# Substitutions in a nanobody directed at a HicA family toxin

The target was an addiction module toxin of the HicA family from Candidatus Atribacteria bacterium HGW-Atribacteria-1.

Target sequence: MSKYPIISGKRLIKALLKEGYIVYKGRRGKLGKGSHVSMKHPNNNRIITIVPNTSKDITKGLLATIRRQLNLSKEEFIKILSNS

Starting nanobody (VHH), numbered sequentially along the chain: QVQLVESGGGSVQPGESLRLSCQASGRTSDLDAMAWYRQAPGKQRELVARISYKGFTTYGDSAWGRFTISRDNTRNTVYLQMTSLNVEDTAVYYCNGFEYDEDDDDDFEEYWGRGTQVTVSS

A model of the two together, with the target as the first chain:
Amino acid sequence: MSKYPIISGKRLIKALLKEGYIVYKGRRGKLGKGSHVSMKHPNNNRIITIVPNTSKDITKGLLATIRRQLNLSKEEFIKILSNS
Amino acid sequence: QVQLVESGGGSVQPGESLRLSCQASGRTSDLDAMAWYRQAPGKQRELVARISYKGFTTYGDSAWGRFTISRDNTRNTVYLQMTSLNVEDTAVYYCNGFEYDEDDDDDFEEYWGRGTQVTVSS
């Protein structure tokens, strides 16, 4: 079983920002006001994910998908989530 | 409201060092990222360095190997240590702060300081 903590979309976005991930606009200029927030690694443009901009808790399945898109080990990702 | 106040700018000769400081004051102490940008006359503003709340750093091409960004979260202050300065580093240096408010519908806030002049001339 996964040991992911319970975390909302908005809290995950905050945690990733604190770790240095960058919110970016898509080609259509959307900046953080939609239902989803695009985020990327500051030094590798191929490492990207999309996080629901919601106060609701993210499912463990979606957390695992986000972790894999960010190329993080489970231990690394849990550390980020727990330090949020 | 967050206010950013830069200090430490000035005139120096090539090869010398300067340390810039920027203190955030106001409603929040938890800026998710702070950064230094610069704008030389006739040029576009460019990223010099960025640092996240937890200390993750990113450097622009102009800063590589010569500048170091650091952050003191207890004082809400970001620093830019500049070494081996040359005339191409002459610019206004701007402090930038970025905050995502997970408890508010406005989501993102960005703050800019007024800038501090750095002049490198012989």

All structures and binding outcomes described here were predicted from modelled complexes, and none was measured.

## 1. S52K

When S52K was introduced into CDR2, the predicted complex was weaker. Neither the starting binder nor this mutant could be placed reliably on the target, so no contact explained the difference. The starting sequence remained the template, the best design so far.

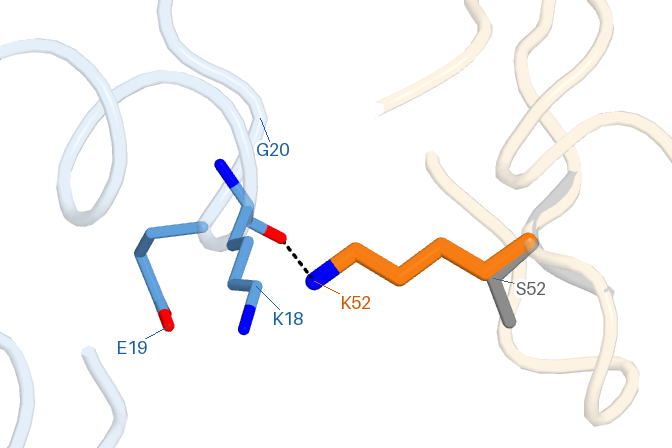
S52K near target Lys18, Glu19 and Gly20, with the old binder superimposed on the new pose (old side chain gray, new orange, target residues blue). Dashes in these pictures mark polar contacts in a single prediction; some don't hold up in repeat predictions, and the text doesn't count them.

## 2. R50W+Y53D+Y100W

In the R50W+Y53D+Y100W mutant, the modelled interaction was weakened. These substitutions removed a positive charge from CDR2, added a negative one and enlarged a CDR3 ring. The binding geometry remained uncertain, and none was retained.

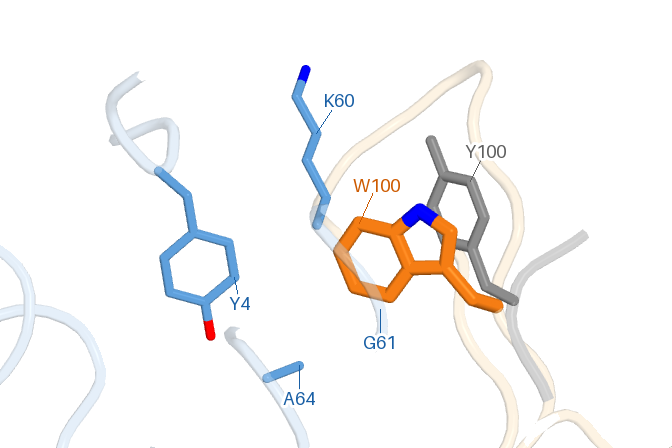
Y100W near target Tyr4, Lys60, Gly61 and Ala64, with the old binder superimposed on the new pose.

## 3. Y53H+K54P+Y100R

The predicted effect of Y53H+K54P+Y100R, judged against the template, was a reduction in binding. Proline constrained the CDR2 backbone and arginine replaced an aromatic ring in CDR3, but without a dependable model neither could be blamed. The template was kept.

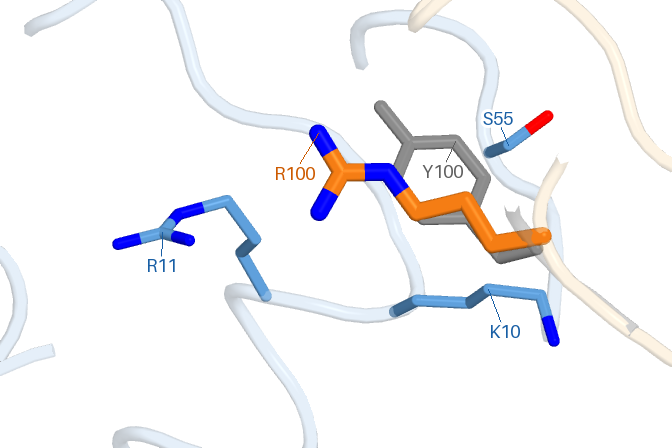
Y100R near target Lys10, Arg11 and Ser55, with the old binder superimposed on the new pose.

## 4. Y100R

Were the binder to take on Y100R alone, the expected result would be a loss of binding. Arginine was therefore unfavorable even without the CDR2 substitutions, although the unresolved geometry offered no reason. Binder Tyr100 was retained.

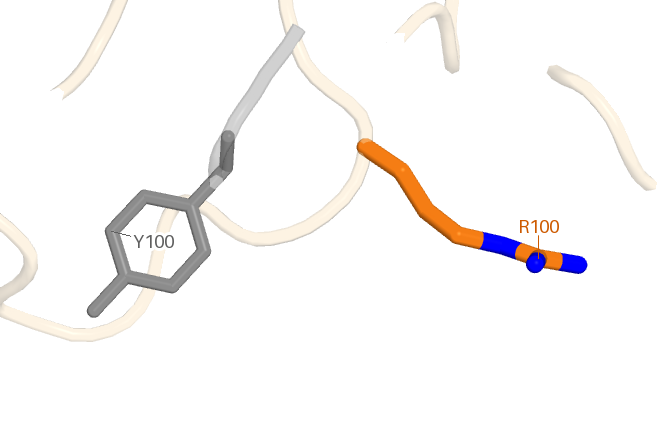
Y100R with the old binder superimposed on the new pose and no target residue close enough to draw.

## 5. F56A

With F56A, the binder was predicted to bind far better, and a credible complex emerged. Its new Ala56, in CDR2, only grazed the target loop around Glu19 and Gly20. Since alanine offered so little contact, the gain probably came from removing a ring that had obstructed the approach of CDR2. This mutant became the template.

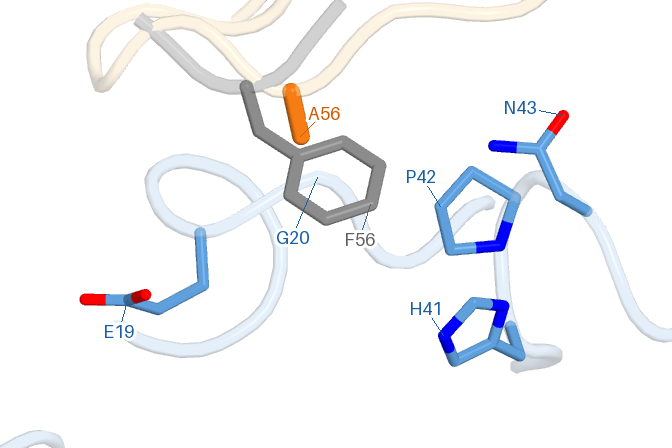
F56A near target Glu19, Gly20, His41, Pro42 and Asn43.

## 6. R50K+K54D+Y100W

R50K+K54D+Y100W sharply reduced predicted binding and was discarded. In the template, binder Arg50 rested against target Ile22, while binder Lys54 formed a salt bridge with target Glu19 and a backbone hydrogen bond with Lys18. Binder Tyr100 lay along the helix bearing target Lys10, Ile13, Lys14 and Leu17, and hydrogen-bonded to target Asn53 and, through its backbone, to Lys14.

The mutant lost this defined arrangement. An aspartate facing target Glu19 could have caused repulsion, and tryptophan lacked the tyrosine hydroxyl, but the contributions were not separable.

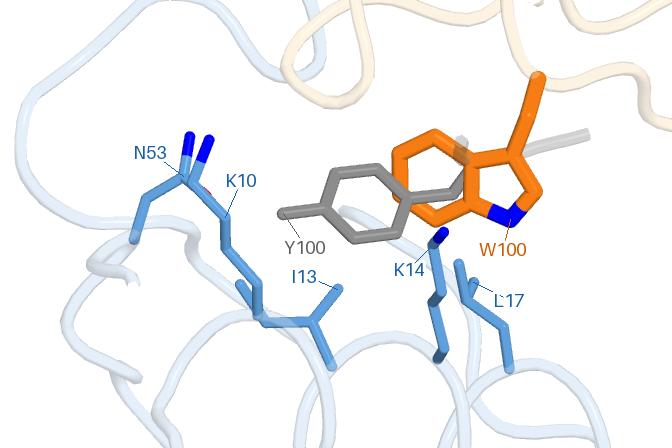
Y100W near target Lys10, Ile13, Lys14, Leu17 and Asn53.

## 7. S52A

When S52A was introduced, the predicted complex was tighter, and the substitution was carried forward. Binder Ser52 had hydrogen-bonded to the backbone of target Lys18, whereas alanine made only light contact with target Leu17 through Gly20. A small nonpolar group apparently suited this helix end well enough to outweigh the lost bond.

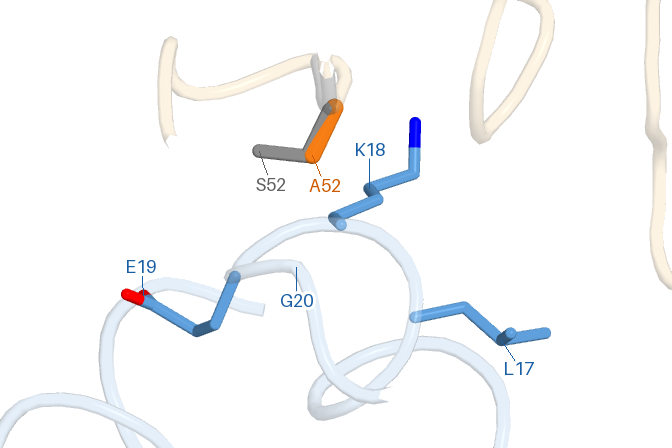
S52A near target Leu17, Lys18, Glu19 and Gly20.

## 8. F108W

In the F108W mutant, the modelled interaction was essentially preserved. In CDR3, Phe108 had covered the hydrophobic target residues Val23, Leu31 and Val37, but tryptophan kept only Val23. Binder Asp32 also lost its salt bridge with target Lys18. The larger ring brought no advantage here, and the template stood.

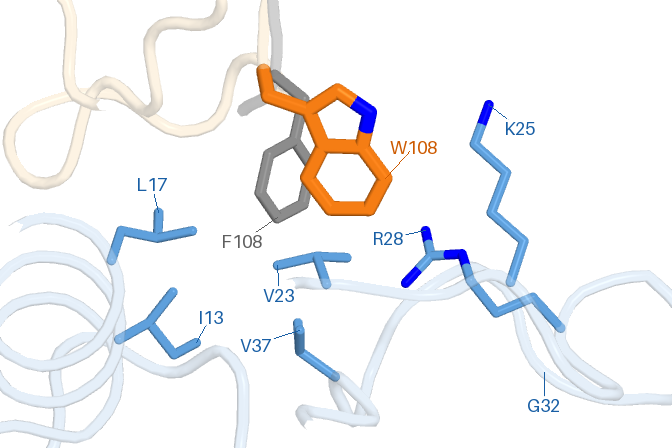
F108W near target Ile13, Leu17, Val23, Lys25, Arg28, Gly32 and Val37.

## 9. Y100V

The predicted effect of Y100V was a reduction in binding, so tyrosine was kept. Valine preserved the backbone hydrogen bond and some packing along the target helix, but reached neither Leu17 nor Asn53. Binder Asp107 also lost its bond to target Asn53, Glu102 left target Lys10, and the Asp32 salt bridge gave way to simple packing. The tyrosine thus seemed both to contact the target and to position neighboring CDR3 residues.

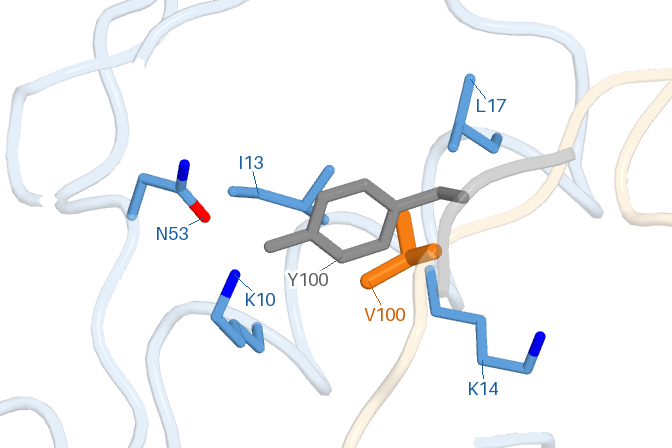
Y100V near target Lys10, Ile13, Lys14, Leu17 and Asn53.

## 10. E99Y

Were the binder to take on E99Y, the expected result would be improved binding. Its Glu99, in CDR3, had no persistent partner on the target, and tyrosine merely brushed target Lys14, while the salt bridge from binder Asp32 to target Lys18 disappeared. These contacts did not explain the gain. The mutant became the template.

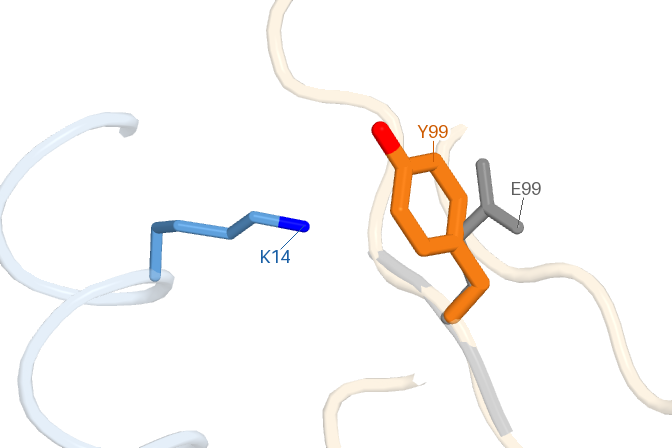
E99Y near target Lys14.

## 11. Y99G+D107E+F108Y

With Y99G+D107E+F108Y, the binder was predicted to bind far worse. In the template, binder Asp107 formed a salt bridge with target Lys10 and a hydrogen bond with Asn53, and binder Phe108 lay against target Val23 and Val37. The mutant had no well-defined placement and was dropped. A more flexible CDR3, a longer acidic side chain or a hydroxyl on a hydrophobic surface could each have contributed.

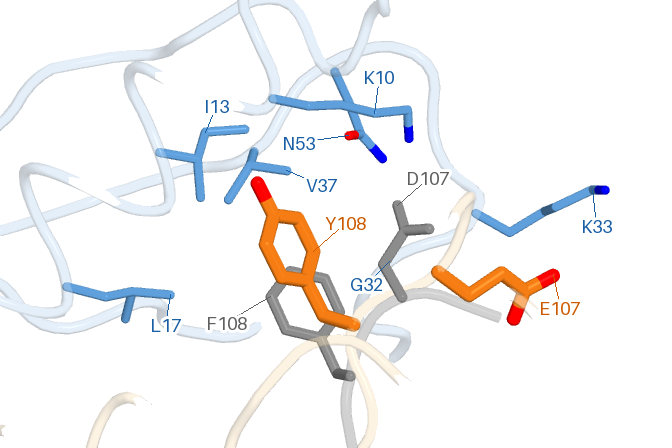
F108Y and D107E near target Lys10, Ile13, Leu17, Gly32, Lys33, Val37 and Asn53.

## 12. K54G+D105N+D107H

K54G+D105N+D107H lowered predicted binding and was not adopted. Binder Gly54 kept the backbone bond to target Lys18 but lost the lysine's packing, its salt bridge with Glu19 and its bond to the Asn83 backbone. Binder His107 still bonded to target Asn53 but formed no salt bridge with Lys10, and D105N removed a faint contact with target Lys33. The lost charge pairs were a plausible cause, evidently not offset by new packing of binder Phe98 against target Val23.

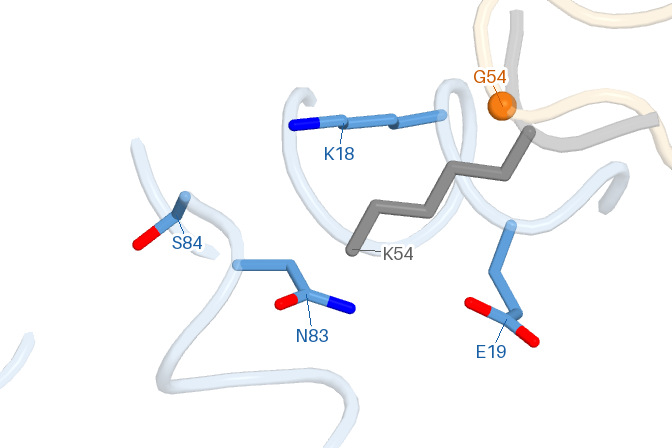
K54G near target Lys18, Glu19, Asn83 and Ser84.

## 13. F98Q+Y100A+D107E

When F98Q+Y100A+D107E was introduced, the predicted complex was much weaker. Binder Gln98 scarcely reached target Leu17, against which phenylalanine had packed, and Ala100 retained contact only with target Lys14. Binder Glu107 left target Lys10 and Asn53 for the Lys30 to Gly32 segment. Although some contacts formed elsewhere, binder Thr57 and Thr58 lost their hydrogen bonds to target Asn43 and Pro42, suggesting that the disturbance had spread from CDR3 to CDR2. The template was unchanged.

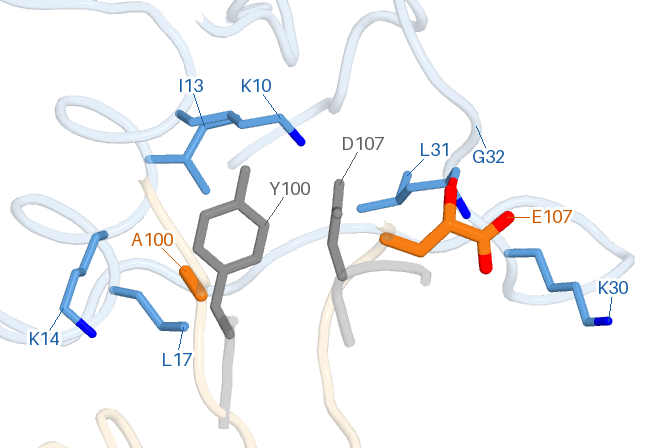
Y100A and D107E near target Lys10, Ile13, Lys14, Leu17, Lys30, Leu31 and Gly32.

## 14. K54R

In the K54R mutant, the modelled interaction was about as strong as before. Arginine reproduced the lysine's salt bridge with target Glu19 and its bonds to the Lys18 and Asn83 backbones. It added packing against Asn83 but brought its charge near that of Lys18, effects that may have cancelled. Lysine was kept.

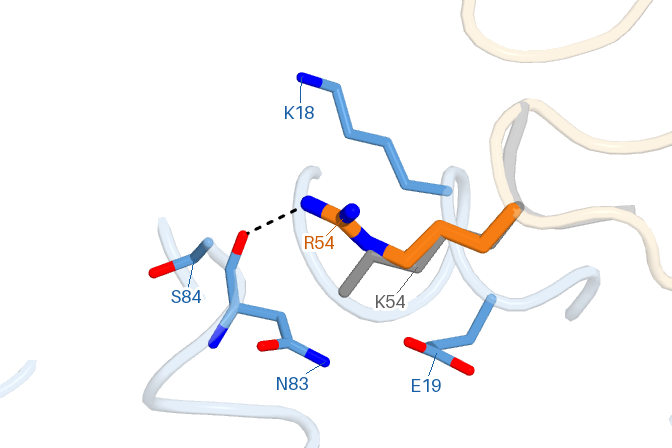
K54R near target Lys18, Glu19, Asn83 and Ser84.

## 15. R50M

The predicted effect of R50M was a reduction in binding, and binder Arg50 was retained. Both side chains lay against target Ile22, so the contacts did not account for the difference. Arginine may have supported the binder's own conformation in a way that methionine could not.

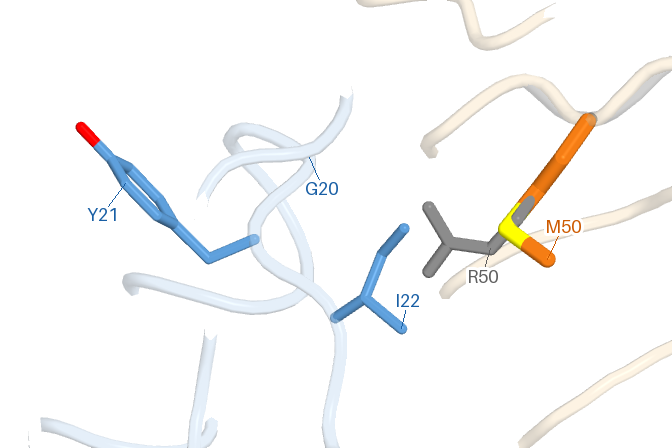
R50M near target Gly20, Tyr21 and Ile22.

## 16. D104F

Were the binder to take on D104F, little change in binding would be expected. Aspartate and phenylalanine alike made only marginal contact with target Lys10, suggesting that this CDR3 position lay at the edge of the interface. Binder Lys54 lost its packing against target Glu19 without evident cost. The template was kept.

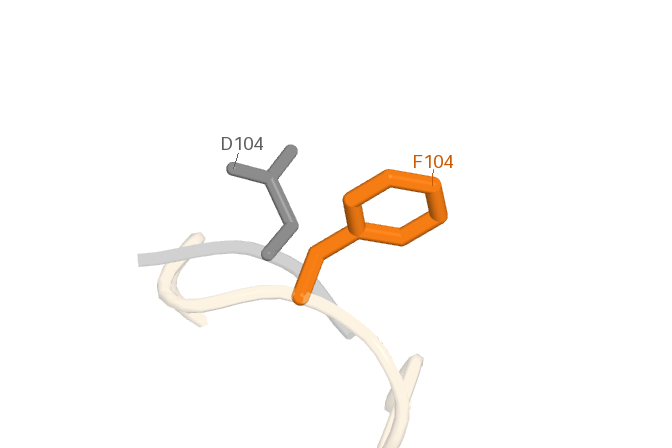
D104F, with no target residue close enough to draw.

## 17. A33Q+F98L+F108W

With A33Q+F98L+F108W, the binder was predicted to bind better, and all three substitutions were carried forward. In CDR1, where Ala33 had made no lasting contact, glutamine packed against target Leu17 and hydrogen-bonded to the backbones of Leu17 and Tyr21. Binder Leu98 touched Leu17 more lightly than phenylalanine had, while Trp108 extended from target Val23 and Val37 to Ile13, Leu17 and Leu31. Binder Glu110 also gained a salt bridge with target Lys25.

Because F108W alone had been neutral in an earlier template, the smaller Leu98 may have made room for the tryptophan. The new glutamine bonds were an equally plausible source of the gain.

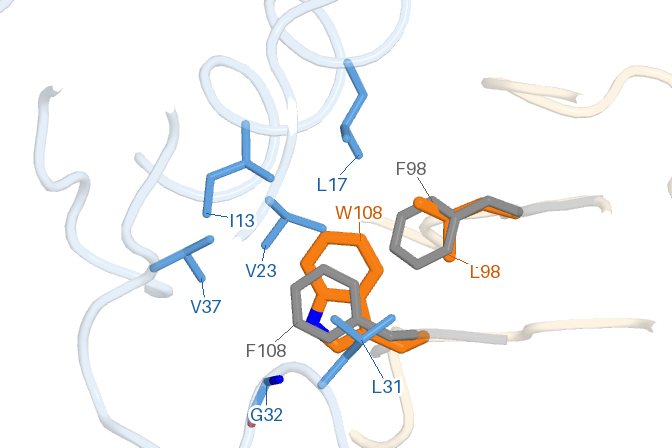
F108W and F98L near target Ile13, Leu17, Val23, Leu31, Gly32 and Val37.

## 18. K54R

K54R, applied to this template, left predicted binding essentially as it was. Arginine formed a salt bridge with target Glu19, which binder Lys54 lacked in this model, but again placed its charge close to target Lys18. Attraction and repulsion may have balanced, and lysine was retained.

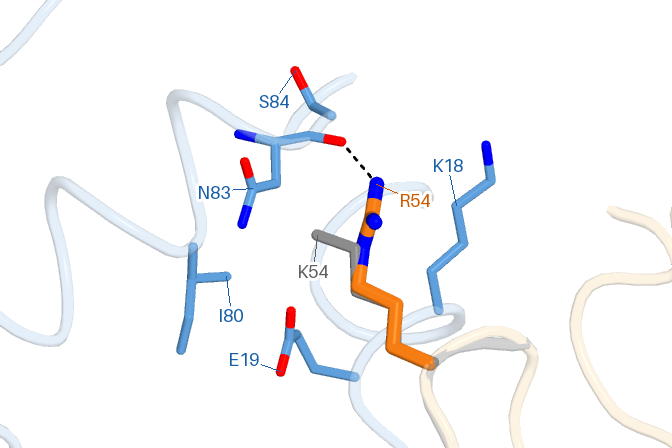
K54R near target Lys18, Glu19, Ile80, Asn83 and Ser84.

## Final design and the preferences of the target

The best design was mutant 17, carrying A33Q+S52A+F56A+F98L+E99Y+F108W. It was predicted to bind far better than the starting nanobody, through a confidently modelled interface.

Final sequence: QVQLVESGGGSVQPGESLRLSCQASGRTSDLDQMAWYRQAPGKQRELVARIAYKGATTYGDSAWGRFTISRDNTRNTVYLQMTSLNVEDTAVYYCNGLYYDEDDDDDWEEYWGRGTQVTVSS

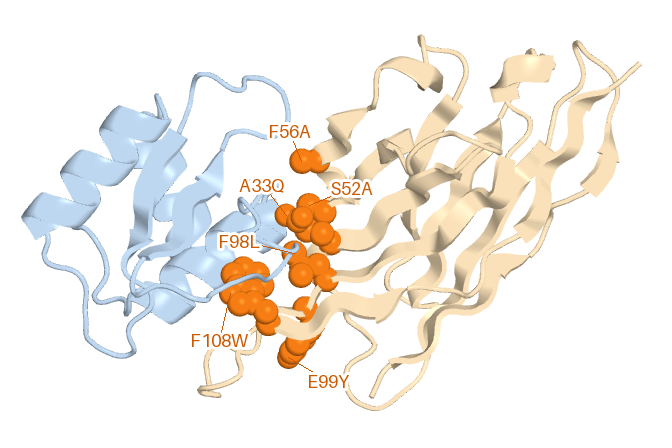
The final complex, with the target pale blue, the binder pale orange and side chains differing from the start as orange spheres.

The predictions favored aromatic CDR3 residues over the target's hydrophobic surface: Tyr100 along the helix from Lys10 to Leu17, also reaching Asn53, and Trp108 over Ile13, Leu17, Val23, Leu31 and Val37. Tryptophan accompanied a gain only together with binder Leu98 and Gln33, the latter bonding to the target backbone. Tyrosine was preferred at binder position 99 for unclear reasons. Around this core, acidic binder residues met basic target residues, with Asp107 at Lys10, Asp32 and Glu102 at Lys14, Glu102 and Asp103 at Arg11, and Glu110 at Lys25.

In CDR2, the models favored alanine at positions 52 and 56, Arg50 against target Ile22, and lysine or arginine at position 54 beside target Glu19. Binder Thr57 and Thr58 held the target loop at Asn43 and Pro42. The predictions argued against a bulky ring at binder position 56, lysine at 52, methionine at 50 and replacement of Tyr100. Mutants that altered Asp107 or removed the positive charge at 54 also fared worse, although those substitutions were never tested alone.